# A minibinder for a death-on-curing toxin

Our target is a bacterial death-on-curing family toxin from a type II toxin-antitoxin system.

Target sequence: MSEIIYITNIQEVIDIHKKTIEISGGGTDGIIDIGLLESTIEHIQNDLYYPTFIEKLTHLFFAANKSHCFQDGNKRIAISLGSIFLLKNGYLEAAHRFLYKMETISYHLAAGRIEKEFLQDIIESLVYEDDYSEEIKLKLLDCISPGENNEW

Starting binder: MTREEAYEFADFFYDLLIAPGSEEAKRAFREAVAAGYERNGPKYPVRPLTDEDKERFRRVLRR

Every structure and outcome here is computed rather than measured, so real binding may differ.

## The first loop and the C-terminal end

We begin with I18Q/L61D, after which the binder is predicted to bind more loosely. In the parent sequence, loop residue Ile18 rests on target Ile84, while Leu61 in helix 3 meets target Ile23. Both nonpolar contacts are handed to polar side chains, and the candidate cannot be placed reliably. We can't separate the two effects, and we keep neither substitution.

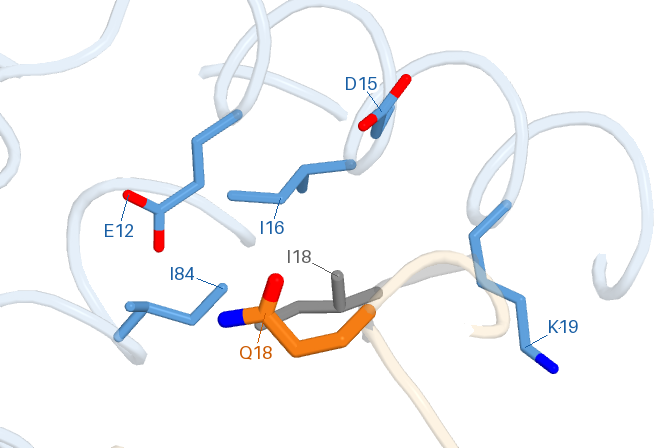
I18Q near target Asp15, Ile16, Lys19 and Ile84, with the old side chain gray, the new one orange and target residues blue. Dashes in these pictures mark polar contacts in a single prediction; the text goes by what most predictions agree on, which may be fewer bonds.

With R63N, binding is expected to stay about level with the parent sequence. The binder's terminal arginine forms a salt bridge with target Glu103, whereas asparagine only grazes target Arg76. Binder Leu61 also loses its backbone hydrogen bond to that Arg76. These interactions seem dispensable, but with nothing gained, Arg63 stays.

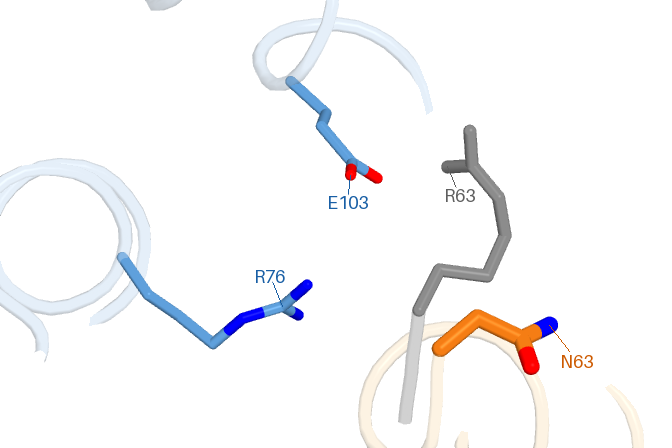
R63N with target Arg76 and Glu103.

## Along the helices and their adjoining loops

Next comes Y37N, and predicted affinity roughly matches the parent's. Tyr37, in binder helix 2, lies against target Leu92; the shorter asparagine just brushes target Gly90 and Leu92. Apparently this ring contributes little. The parent sequence stands.

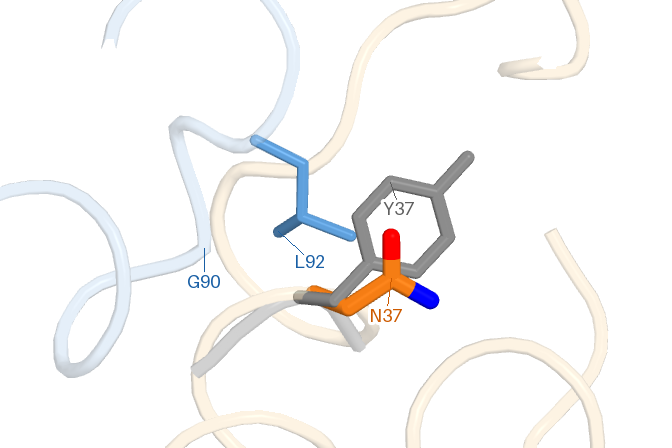
Y37N with target Gly90 and Leu92.

Once R56I is in the sequence, we expect essentially unchanged affinity. Arg56, in binder helix 3, both leans on target Tyr100 and hydrogen-bonds to it. Isoleucine preserves only the packing, which suggests the hydrogen bond is optional. We stay with arginine.

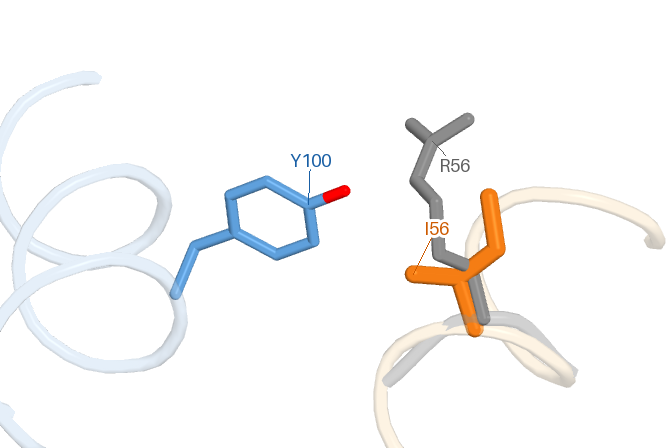
R56I beside target Tyr100.

Now consider A19L, which leaves predicted binding much the same. The binder's loop alanine hardly reaches target Lys19. Leucine lies against target Asp15 and Lys18, with a hydrogen bond between its backbone and that of the aspartate. Extra contact, then, need not improve a design, and Ala19 remains.

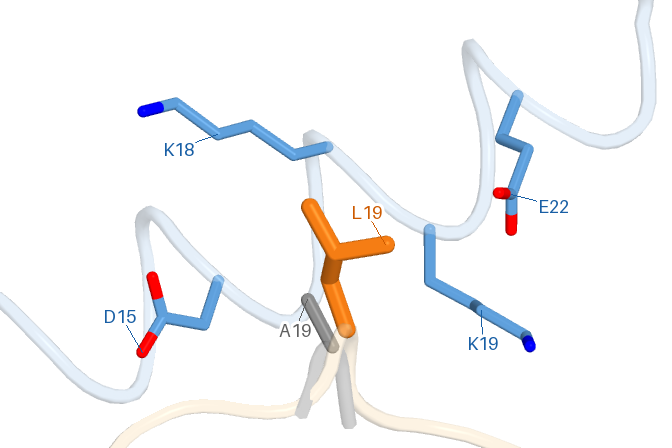
A19L with target Asp15, Lys18, Lys19 and Glu22.

After G36N, the binder is expected to hold on less tightly. Gly36 in helix 2 skims target Lys88, Asn89 and Gly90. Asparagine adds a hydrogen bond to the target's Lys88 backbone and presses against its Asn89. Those contacts don't explain the loss, though a side chain may crowd this close approach. We keep glycine.

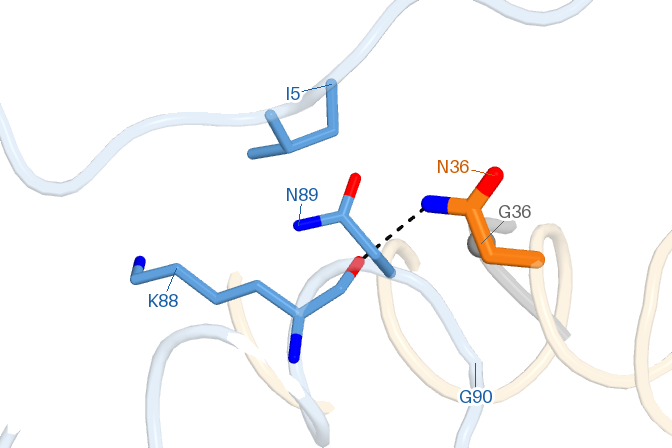
G36N with target Ile5, Lys88, Asn89 and Gly90.

With F9L/F29H, binding is expected to fall far below that of the parent sequence. Phe9 in binder helix 1 and Phe29 in helix 2 converge on target Leu87, and Phe9 also covers target Leu92. The candidate has no dependable bound arrangement. Shrinking one side chain while making the other more polar plausibly disrupts a hydrophobic cluster, though either could be responsible. Both phenylalanines stay.

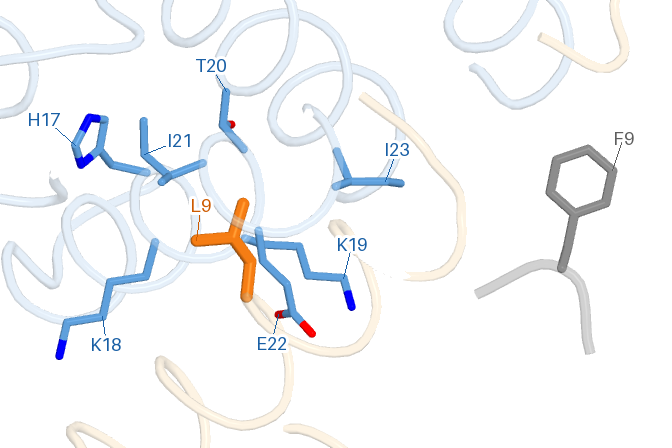
F9L overlaid on the parent's pose, with target residues His17 through Ile23.

Our next candidate carries R56E, and its computed affinity is close to the parent's. Like isoleucine, glutamate keeps contact with target Tyr100 without the hydrogen bond. Even reversing the charge seems to matter little at this helix 3 position, and we retain Arg56.

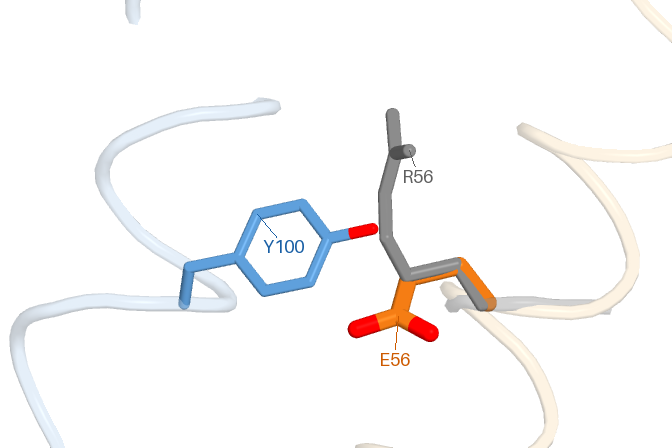
R56E beside target Tyr100.

Once I18S/L61M is in place, affinity is predicted to be higher. Binder Ser18 gives up the packing against target Ile84 and lightly touches target Asp15, Ile16 and Lys19. Binder Met61 preserves leucine's contact with target Ile23 and its backbone hydrogen bond to target Arg76. Elsewhere, binder Tyr44 gains a hydrogen bond to target Glu93. Unlike I18Q/L61D, this pair keeps position 61 nonpolar, which may matter, but we can't credit either substitution alone. Both enter the parent sequence.

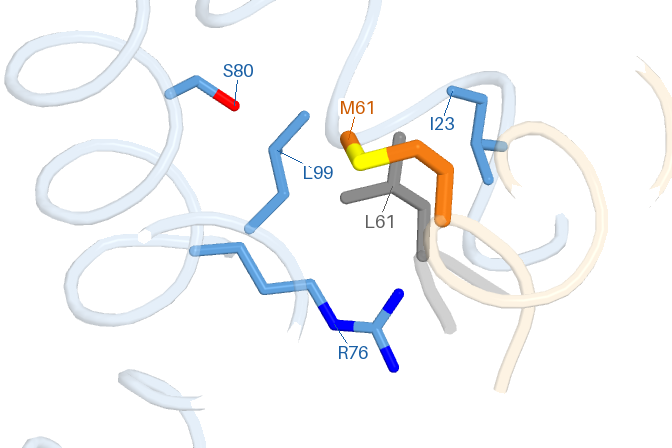
L61M with target Ile23, Arg76, Ser80 and Leu99.

Let's examine V33Y/R63W, which diminishes predicted binding. In binder helix 2, tyrosine meets target Leu87 as valine does. At the binder's tail, Arg63 now sits near the like-charged target Arg76, and tryptophan replaces that encounter with packing against target Arg76, Ile79 and Glu103. Binder Val60 gains contact with target Leu99, but binder Met1 and Tyr37 leave target Leu92, and binder Arg62 leaves target Ile23. Perhaps the added bulk shifts the fit. Neither substitution is kept.

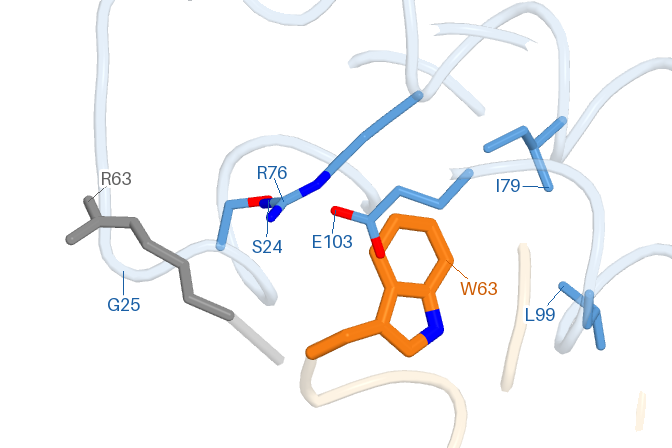
R63W with target Arg76, Ile79, Leu99 and Glu103.

After F57L, the binder is predicted to bind more tightly. Phe57 in helix 3 sits against target His96, Leu99 and Tyr100, and leucine here retains the first two. A smaller hydrophobic side chain may settle more comfortably against this target helix, although the contacts alone don't establish why. Leu57 joins the parent sequence.

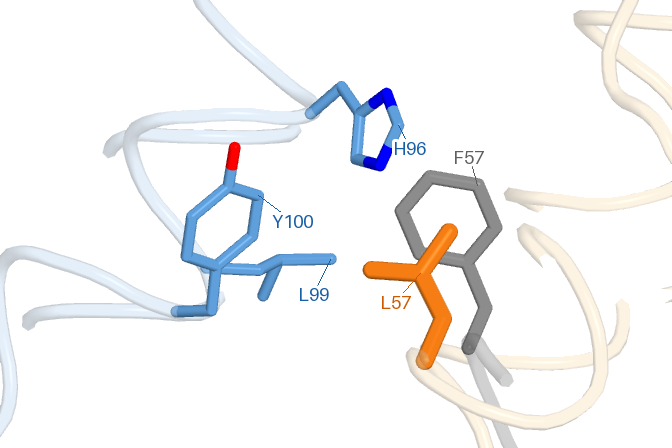
F57L with target His96, Leu99 and Tyr100.

## The long loop and the surrounding helices

With K43P, binding is expected to increase over the parent sequence. Neither lysine nor proline makes a lasting target contact from this binder loop, so contacts offer no explanation. Proline restricts the backbone and might hold neighbouring Tyr44 in a useful position. We carry Pro43 forward.

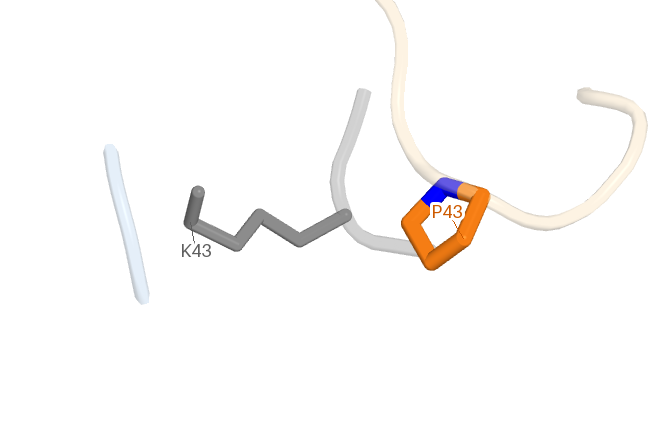
K43P, with the parent binder overlaid on the candidate's pose.

Next is Y44I, and predicted affinity drops sharply. Binder Tyr44 lies against target Glu93 and hydrogen-bonds to it. Isoleucine has no hydroxyl to offer and instead meets target Tyr128, Glu129 and Asp130. Binder Pro43 also reaches target Tyr128, while binder Val33 and Val46 pick up target Leu92. This rearrangement suggests that tyrosine anchors the loop, and it stays.

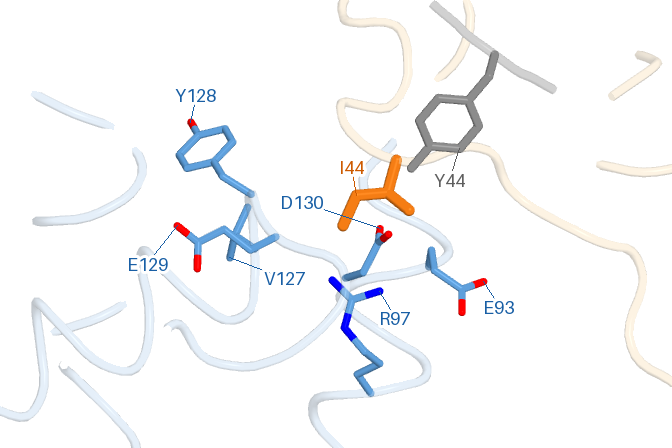
Y44I with the parent overlaid, showing target Glu93, Tyr128, Glu129 and Asp130.

Once F9Y is introduced, modelled affinity is about the same. The ring in binder helix 1 still covers target Leu87 and Leu92, and tyrosine adds a hydrogen bond to the latter's backbone. Preserving the aromatic packing appears to be enough, with no evident benefit from the hydroxyl. Phe9 remains.

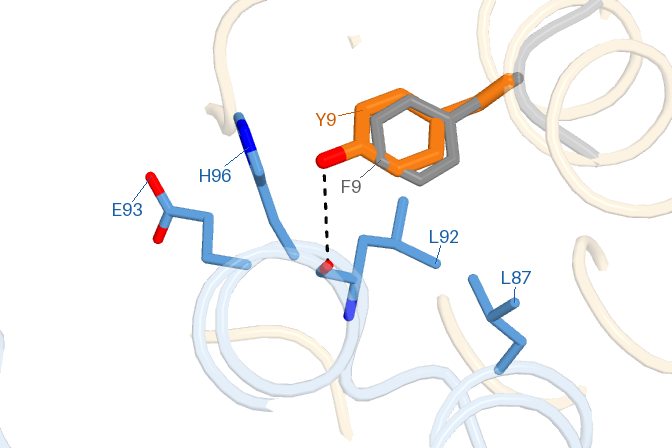
F9Y with target Leu87, Leu92, Glu93 and His96.

Now take N40F, which greatly weakens predicted binding. Asn40, in binder helix 2, hydrogen-bonds to the backbone of target Asn89 and nestles against target Tyr91. With phenylalanine, no convincing complex emerges. The ring cannot supply that bond and may be too large for the space, so we keep asparagine.

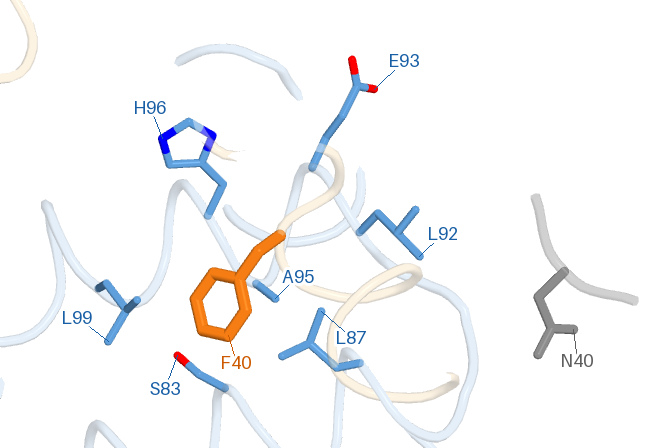
N40F overlaid on the parent's pose, with target Leu87, Leu92, Glu93 and His96.

After R39W/M61R, the binder is expected to bind far more loosely. Arg39 in binder helix 2 hydrogen-bonds to the backbone of target Glu3, and binder Met61 rests on target Ile23 and Arg76. The candidate's placement is uncertain. Losing that bond could hurt, as could bringing a positive charge beside target Arg76. Neither substitution goes forward.

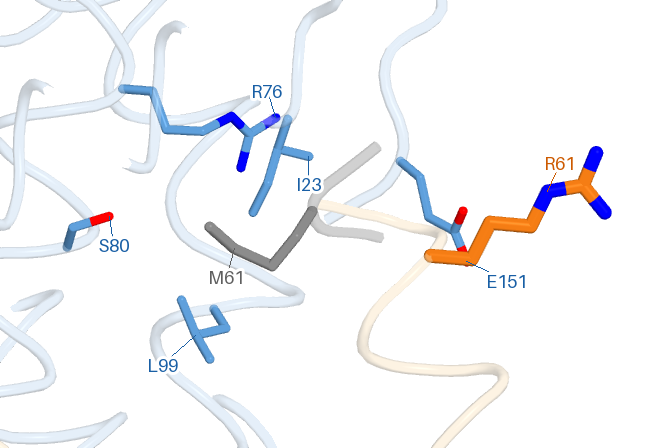
M61R overlaid on the parent's pose, with target Ile23, Arg76, Ser80 and Leu99.

With F13M/Y44I, we expect a large decrease in binding. Phe13 in binder helix 1 spans target Leu87, His96 and Leu99, while methionine reaches only the first. Binder Ile44 again moves toward target Tyr128, binder Asn40 loses target Tyr91, and binder Val46 loses target Glu93. Since Y44I alone brings a large predicted loss, we can't tell what methionine adds. The parent sequence stands.

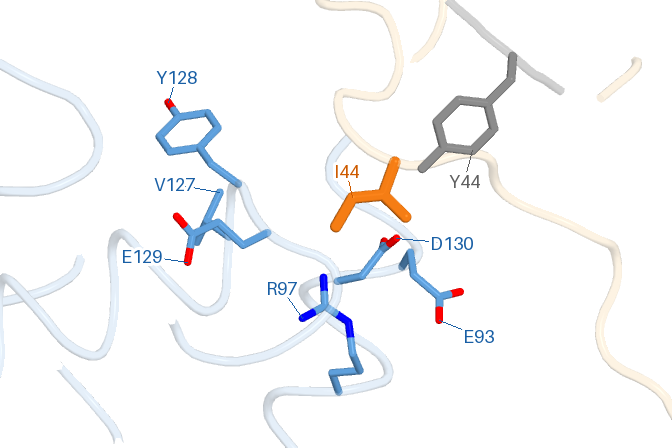
Y44I with the parent overlaid, showing target Glu93, Arg97 and Val127 through Asp130.

The F13M/P42E candidate has lower predicted affinity than the parent sequence. Binder Met13 again keeps only target Leu87. In the binder's loop, Pro42 has no persistent partner, whereas glutamate lies along target Tyr91, Leu92 and Glu93 and hydrogen-bonds to the target backbone from Leu92 to Ala94. Yet binder Tyr44 trades its bond to target Glu93 for the backbone of target Tyr128, and binder Asn40 leaves target Tyr91. Either thinner packing or a displaced loop could outweigh the new bonds. We keep neither substitution.

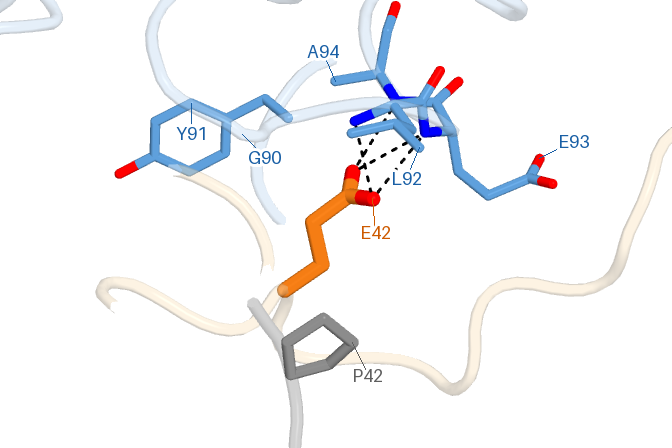
P42E with target residues Gly90 through Ala94.

## The whole interface

The best design carries I18S/K43P/F57L/L61M and is predicted to bind far better than the starting binder.

Final binder: MTREEAYEFADFFYDLLSAPGSEEAKRAFREAVAAGYERNGPPYPVRPLTDEDKERLRRVMRR

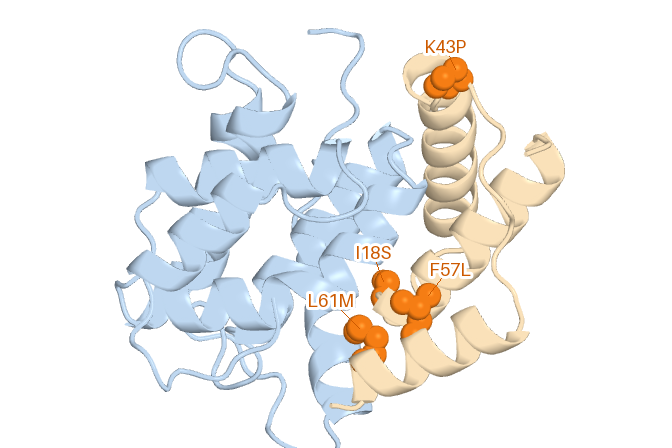
The final complex, with the target pale blue, the binder pale orange and the side chains of I18S/K43P/F57L/L61M as orange spheres.

So what does this target want? The predictions favor hydrophobic cover over its Ile84, Leu87, Leu92 and Leu99, supplied by binder Phe9, Phe13, Leu17, Phe29 and Val33, with tyrosine also acceptable at 9. In binder helix 3, they favor leucine over phenylalanine at 57. They also point to a nonpolar residue such as methionine at 61, facing target Ile23, although that evidence comes from paired substitutions and the gain arrives together with binder Ser18.

Around this patch, the predictions favor specific polar anchors: binder Asn40 on the backbone of target Asn89, and binder Tyr44 on target Glu93, with proline just before it. Binder positions 19, 37, 56 and 63 each tolerate the single substitutions tried there.

On the binder, the predictions argue against enlarging Gly36 to asparagine, putting a bulky ring at 40 or giving up Tyr44. More tentatively, they discourage charge at 61, removing the central aromatic rings, and adding bulk at 33 and 63 together.